# Interface changes in a minibinder against the benzoate 1,2-dioxygenase beta subunit

Target, benzoate 1,2-dioxygenase beta subunit: MTTTEPATGLDLRTVEQFLYREARYADEHRYEDWEALWTPDALYWVPANDDDADRMTQMSIIHDNRNRIATRIRQYRTGRRHSQVPASRLRRVVSNVEILGTVPGTGDTEVGANFVLVESRERGTQLWAGRYTYRLRVVDGELAMSYKKVALVDNARAIATLAFLV

Starting binder, 88 residues: MSEIEQLKEDVEEFKGMLTKEWYSHDDLLLDLFDFAEKKGIEANYKWYEAMYELLSALGGYKISKKELLKIIDKAAKEAIKRYKEANQ

Predicted structure:
């Protein structure tokens, strides 16, 4: 499209503000607010990329449709994944935000970004890093996400122990 | 019947739903949580908690059906133990 301007009608600042809000909800365990960002045709996807067989078989660390997102949020709210340990203290930085184009068929705006996340627990602090891909849509004048892919730098470790929204 | 007897039946029911050769830990835990929630008994929740602990201790992100069946039984034994301790 243009060499310098988004072709989608969404400007970068508007897109950035959505990504920062989504990150804040995730960091602050604002589960209901985070869940409300999703469209009905949601896909929340954390692929396994260290095993070509997993890519070929579509096995993932997380692969949620909208109903599975709801189950995940209920699971997190009960605290039973962490029954004896408080929720992790989180803070992430989202940067290098790029509007990548328009998704054929839906017209959603595809957005890339990098993230670094600090997770602090009683036992210590851990860093998580990776790349986000979002697909964003305007619904009733507000941005919503139909897709969030999280490509973790070290995804071989980041599985059944993820007790927070990445 | 007692919650322990019900858990034993529920464990066999859940095993019967397993049709794949491989499971992601996360997807399995969501399935088990949803299963436990539908059954609505504390013994099943203790089973879910034990499953989370055992899968986390194994590391990785996926498990074979063969290994999963062993972990399911081990988690159920631990859940029964914890349930008895909490109620006796």
């Amino acid at each position: 499209m243009t060499t310098t301007e988004p072709a989608t009608g969404l400007d970068l600042r508007t897109v950035e503000q959505f990504l920062y809000r989504e990150a804040r909800y995730a960091d602050e365990h604002r589960y209901e607010d985070w869940e409300a960002l999703w469209t009905p045709d949601a896909l929340y996807w954390v692929p396994a990329n260290d095993d070509d067989a997993d890519r070929m078989t579509q096995m993932s660390i997380i692969h949620d449709n909208r109903n599975r997102i709801a189950t995940r949020i209920r699971q997190y709210r009960t605290g039973r994944r962490h029954s004896q340990v408080p929720a992790s203290r989180l803070r992430r930085v989202v940067s290098n935000v790029e509007i990548l184009g328009t998704v054929p068929g839906t017209g959603d705006t595809e957005v890339g970004a990098n993230f670094v996340l600090v997770e602090s627990r009683e036992r210590g602090t851990q860093l998580w890093a990776g790349r986000y891909t979002y697909r964003l849509r305007v619904v009733d004048g507000e941005l919503a996400m139909s897709y969030k892919k999280v490509a973790l730098v070290d995804n071989a470790r980041a599985i059944a122990t993820l007790a927070f929204l990445v | 019947m007692s919650e322990i007897e019900q858990l034993k039946e529920d464990v066999e029911e859940f095993k019967g739903m397993l049709t794949k050769e491989w499971y992601s830990h996360d997807d399995l835990l969501l399935d088990l949580f949803d299963f436990a929630e539908k059954k609505g008994i504390e013994a099943n929740y203790k089973w879910y908690e034990a499953m989370y602990e055992l899968l986390s201790a194994l590391g990785g992100y996926k498990i074979s059906k063969k290994e999963l069946l062993k972990i399911i039984d081990k988690a159920a034994k631990e859940a029964i133990k914890r349930y008895k301790e909490a109620n006796q």

The target site comprised an arginine-rich helix and loop (R68 to Q84), a strand and its approach (M59 to D64), and a loop around I159. Binder helices 2 and 3 faced the arginines, while binder Y61 and K62 lay against target M59. All structures and outcomes were computed, and none was confirmed by experiment.

## 1. D27Q and Y61W

What D27Q with Y61W did to predicted binding, relative to the start, was improve it. In helix 2, Q27 gave up aspartate's salt bridge to target R68 but kept its backbone hydrogen bond. In the binder's loop, W61 retained tyrosine's contacts with target A48, M59 and I61 and also reached D54 and S60. Binder S24 gained a hydrogen bond to the target I61 backbone. The broader ring may have covered this patch better, although neither change was tested alone. This mutant became the working design.

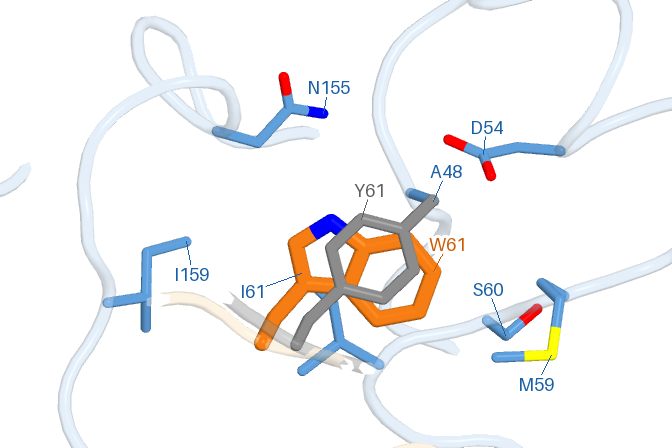
Y61W, with the old side chain gray, the new one orange, and target residues including A48, M59 and I61 blue. Each close-up shows one of several predicted models, with close polar atoms joined by dashes; a bond that most other predictions lack is treated as absent in the text.

## 2. Y23Q and L30A

The Y23Q, L30A mutant was one to drop, with far worse predicted binding. It could not be placed reliably on the target. Y23, in strand 1, had only grazed target M59, whereas L30, in helix 2, had nestled among target R68, T71, R72 and Q75. Losing leucine's nonpolar bulk was the likelier cause, though it was not isolated.

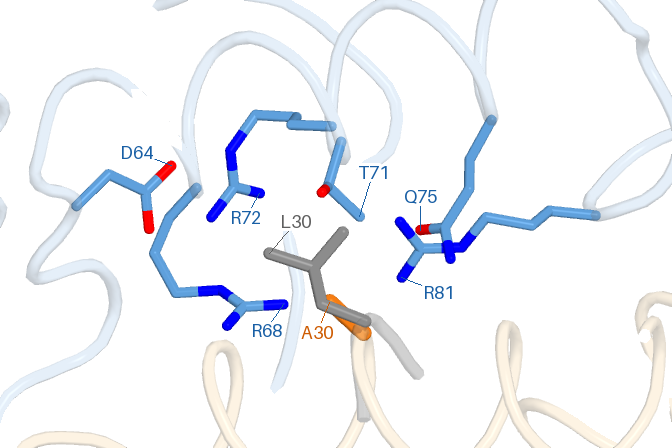
L30A beside target R68, T71, R72 and Q75.

## 3. G60Y

When it came to G60Y, predicted binding got far worse. Binder G60 had lightly brushed target A158 and I159, and with tyrosine no dependable complex emerged. This binder loop may have lacked room for a ring, or needed a backbone shape that glycine adopts most easily.

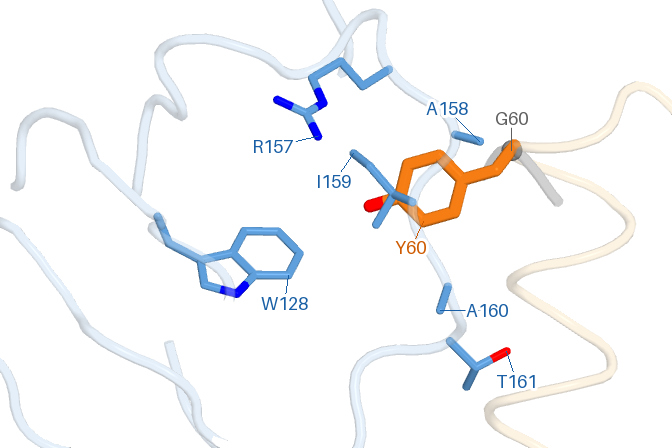
G60Y laid onto the earlier design's pose, near target A158, I159 and A160.

## 4. D26N and Y52H

Modeling suggested that, upon D26N and Y52H, the binder lost much of its affinity. In helix 2, D26 had formed salt bridges with target R72 and R81; neutral N26 instead hydrogen-bonded to target R72 and the L162 backbone. In helix 3, Y52 had engaged target R80 and R81, but H52 found no lasting partner, and the binder shifted. Either the lost charge or the smaller ring could have been responsible.

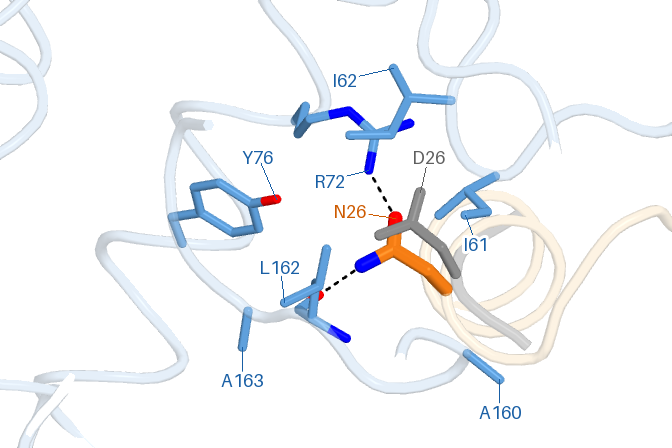
D26N among target I62, R72 and L162.

## 5. G60M

The main point about G60M was that it greatly weakened the predicted interaction. Glycine's slight contact with target A158 and I159 gave way to an uncertain binding arrangement. A flexible side chain thus seemed no more acceptable than a ring.

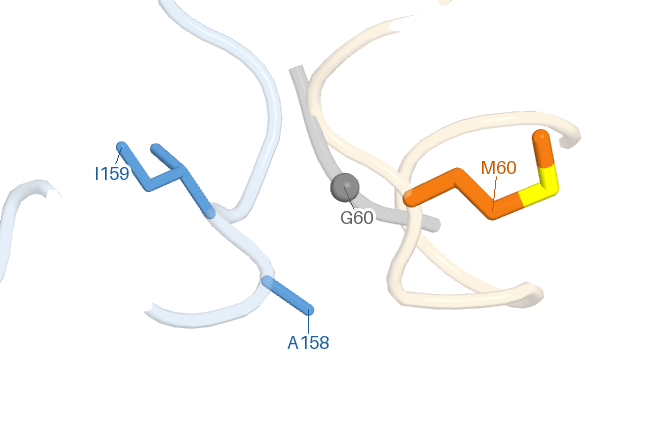
G60M beside target A158 and I159.

## 6. S56E and G60R

If S56E and G60R were made, binding would be expected to suffer severely. S56, in helix 3, had skimmed target T161, and the mutant had no well-defined placement. The earlier glycine replacements suggested that R60 could account for this, although E56 may have contributed.

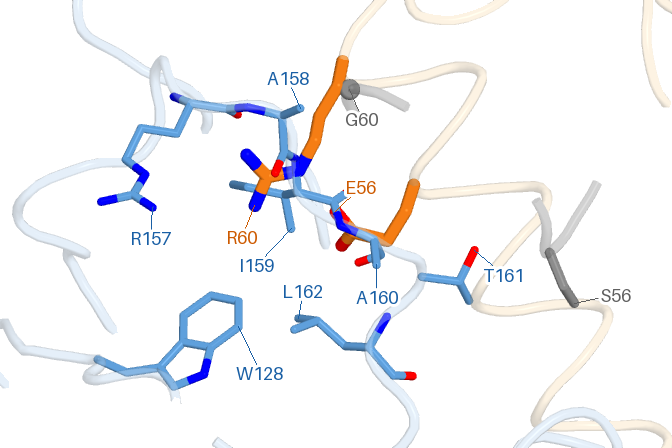
G60R and S56E laid onto the earlier design's pose, near target R157, I159 and T161.

## 7. S24T and G59V

What S24T with G59V did to predicted binding was reduce it sharply. S24, in strand 1, had hydrogen-bonded to the target I61 backbone, while binder loop residue G59 had no persistent contact. The mutant's position was unresolved. Threonine's extra methyl might have crowded the target strand, or valine might have strained the loop.

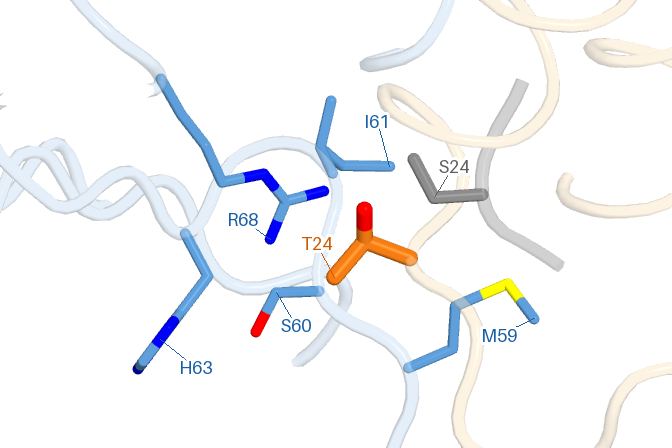
S24T near target M59, S60 and I61.

## 8. A43Y

The A43Y mutant brought no real gain or loss in predicted binding and was not retained. In helix 3, A43 had scarcely reached target R80, and tyrosine made no consistent contact, so the added ring apparently had little to engage.

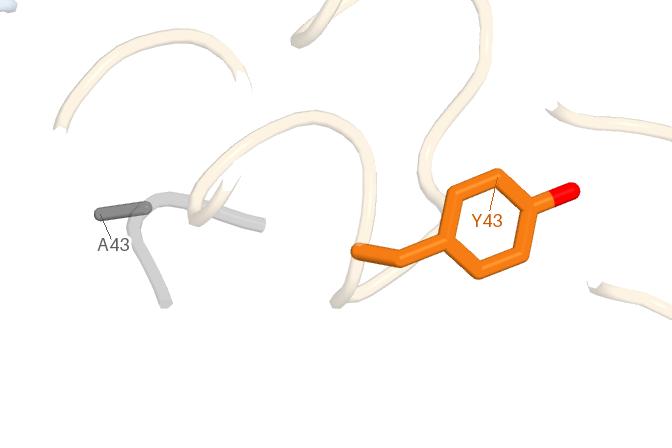
A43Y, with the old binder laid onto the new pose and no target residue close enough to draw.

## 9. D26W

As for D26W, predicted binding became much worse. Aspartate had rested against target I62 and paired with R72 and R81, whereas tryptophan yielded no credible complex. A bulky, uncharged ring presumably suited this positive site poorly.

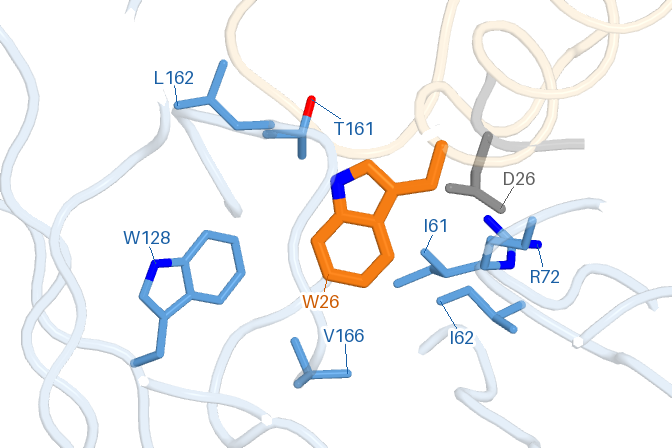
D26W among target I62, R72 and L162.

## 10. G60L

Modeling suggested a large loss of affinity upon G60L. With leucine replacing the glycine beside target A158 and I159, the binder again lacked a reliable position, consistent with tight space or a need for glycine's backbone freedom.

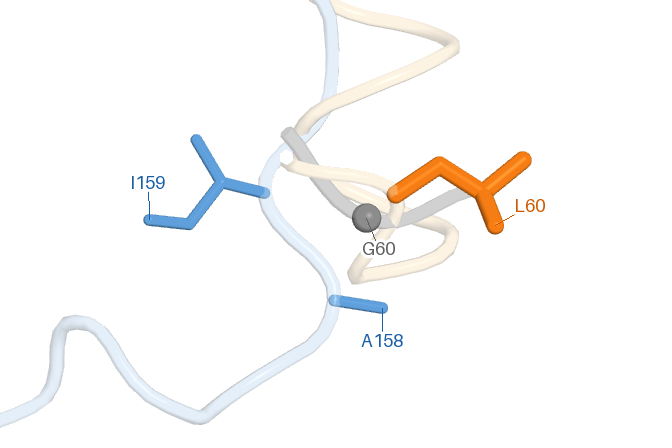
G60L laid onto the earlier design's pose, beside target A158 and I159.

## 11. D26I

The thing to know about D26I was that it severely weakened the modeled interaction. No trustworthy arrangement remained, and isoleucine could not supply aspartate's salt bridges to target R72 and R81. Since it is much smaller than tryptophan, the shared loss of charge offered a better explanation than bulk alone.

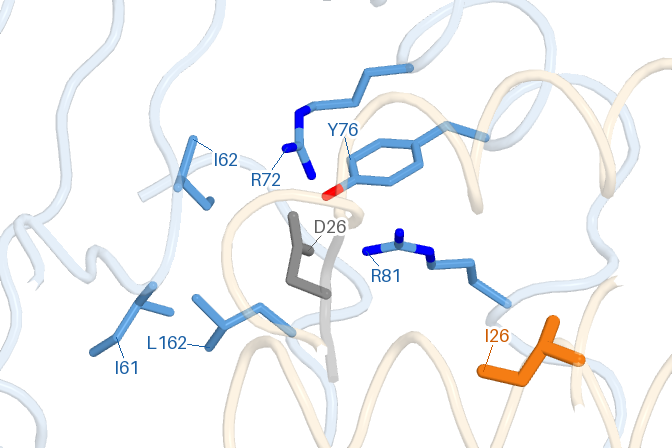
D26I laid onto the earlier design's pose, among target I62, R72 and R81.

## 12. Y45L

If Y45L were made, binding would be expected to improve greatly. In the working design, Y45 of helix 3 had no stable target contact, whereas leucine lay against target R80. Binder Y48 also engaged target Q75 and binder D34 met target T71, although binder D26 lost its salt bridge to target R81. Leucine may have fitted the nonpolar stem of R80 better and let the helices settle. This mutant became the working design.

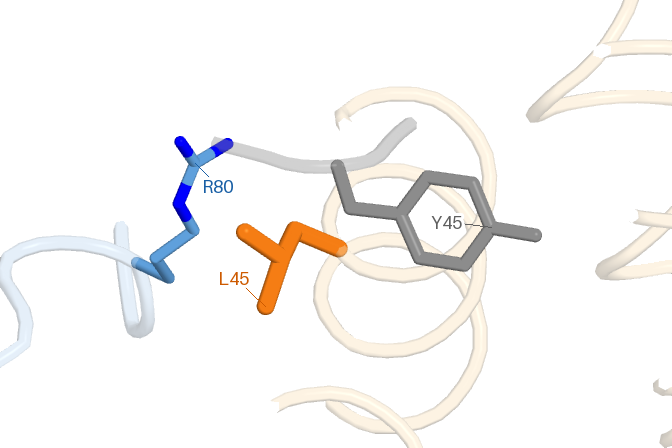
Y45L beside target R80, with the old binder laid onto the new pose.

## 13. Q27S and L45W

The effect of Q27S with L45W, relative to the new working design, was to reduce predicted binding. Q27 had hydrogen-bonded to the target S60 backbone, while S27 bonded to target R68 instead. W45 still touched target R80, but binder S24 and D26 lost their packing against target I61. Serine's shorter reach or tryptophan's bulk could have loosened the fit.

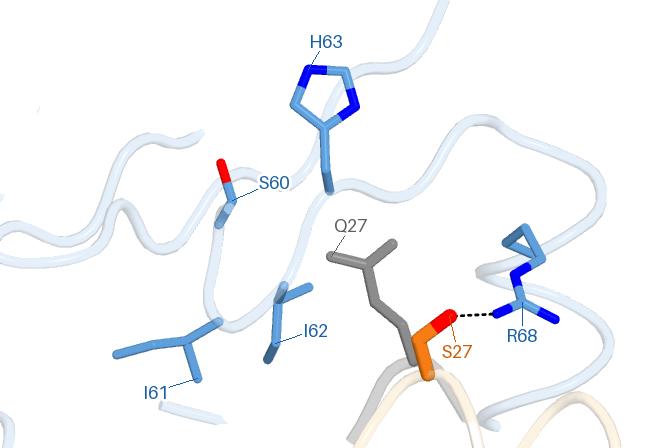
Q27S near target S60, I61 and R68.

## 14. Y52H

The Y52H mutant offered neither gain nor loss in predicted binding and was not carried forward. Histidine kept tyrosine's packing against target R81 and Q84 but hydrogen-bonded to target S83 in their place, apparently an even exchange. This pointed toward D26N as the liability in mutant 4, although the working design had since changed.

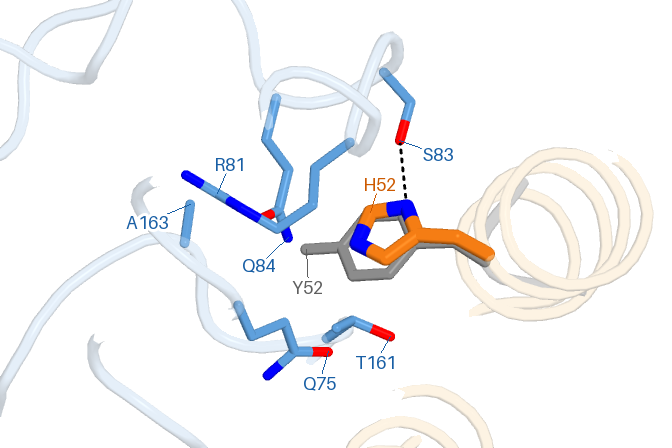
Y52H beside target R81, S83 and Q84.

## 15. L30F

When it came to L30F, predicted binding got worse. Phenylalanine kept leucine's contacts with target R68, T71, R72 and Q75, and its backbone hydrogen-bonded to Q75. However, binder F33 moved from target R74 toward R80 and R81, and binder D34 left target T71. The larger ring may have disturbed the seating of helix 2.

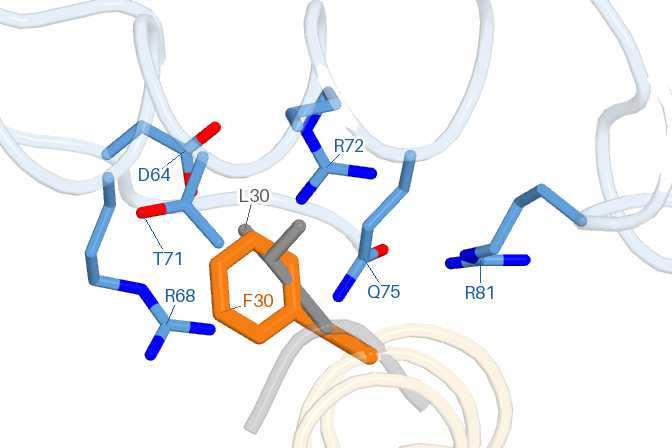
L30F among target R68, T71, R72 and Q75.

## 16. Y52R and S56K

Modeling suggested that, upon Y52R and S56K, affinity fell steeply. R52 traded tyrosine's contacts with target R81 and Q84 for target R80, and K56, like serine, made only glancing contact. Binder F33 also lost target R74 and T78. Added positive charge plausibly suited this arginine-rich surface poorly, though the changes were not separated.

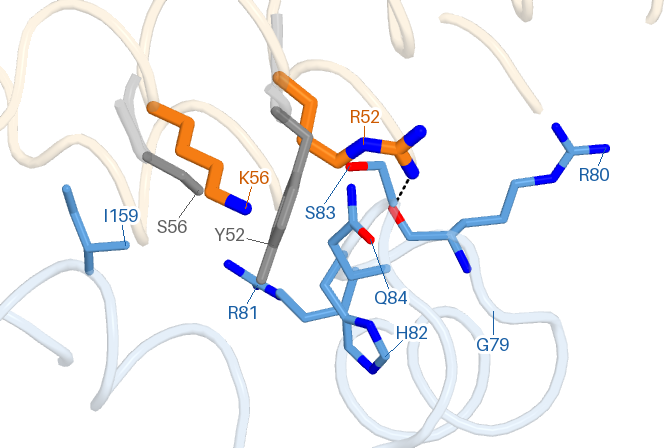
Y52R and S56K near target R80, R81 and Q84.

## 17. Q27M and G60I

The key point about Q27M with G60I was that it greatly weakened the predicted interaction. M27 lost glutamine's bond to the target S60 backbone and leaned on target I62 and H63. In the working design, G60 shared a backbone-to-backbone hydrogen bond with target I159; I60 lost it and merely brushed target R157 and A160. This fitted the other glycine replacements, without excluding a cost from M27.

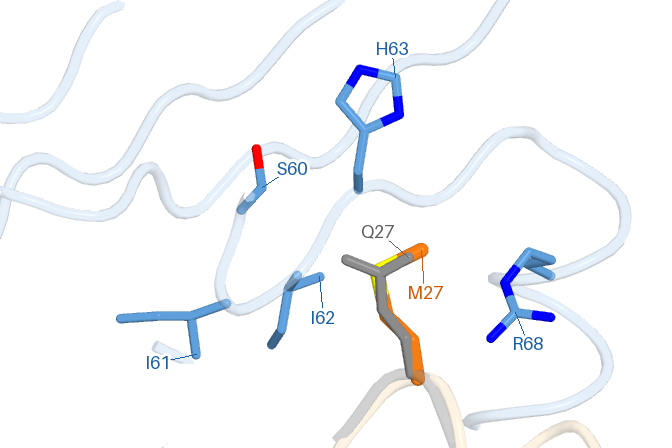
Q27M near target S60, I62 and H63.

## The final design and what the target favored

The best design was mutant 12, carrying D27Q, Y61W and Y45L. It was predicted to bind far better than the start, with a confidently modeled interface.

Final binder: MSEIEQLKEDVEEFKGMLTKEWYSHDQLLLDLFDFAEKKGIEANLKWYEAMYELLSALGGWKISKKELLKIIDKAAKEAIKRYKEANQ

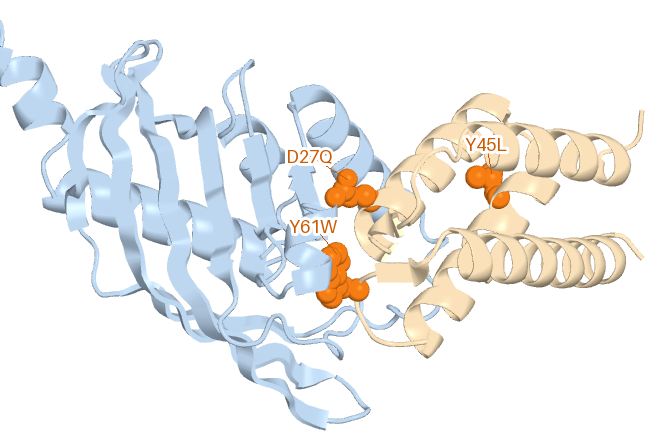
The final complex, with the target pale blue, the binder pale orange and side chains differing from the start as orange spheres.

The predictions favored an acidic binder face against the target's arginines. Binder D26, paired with target R72, had the strongest support. Binder D31 met target R68, D34 and E37 met target R74, and E42 and E49 met target R80, although these were never varied. Among those charges, medium-sized nonpolar side chains fared best, with leucine at binder positions 30 and 45, while position 52 accepted tyrosine or histidine. Binder S24 and Q27 supplied hydrogen bonds to the target backbone and W61 covered the patch around target M59, though each was changed only in combination. Binder position 60 favored glycine, whose backbone bonded to target I159.

The predictions argued against large side chains at binder position 60, uncharged replacements at 26, aromatic rings at 30 or 45 and, more tentatively, added positive charge at 52 and 56.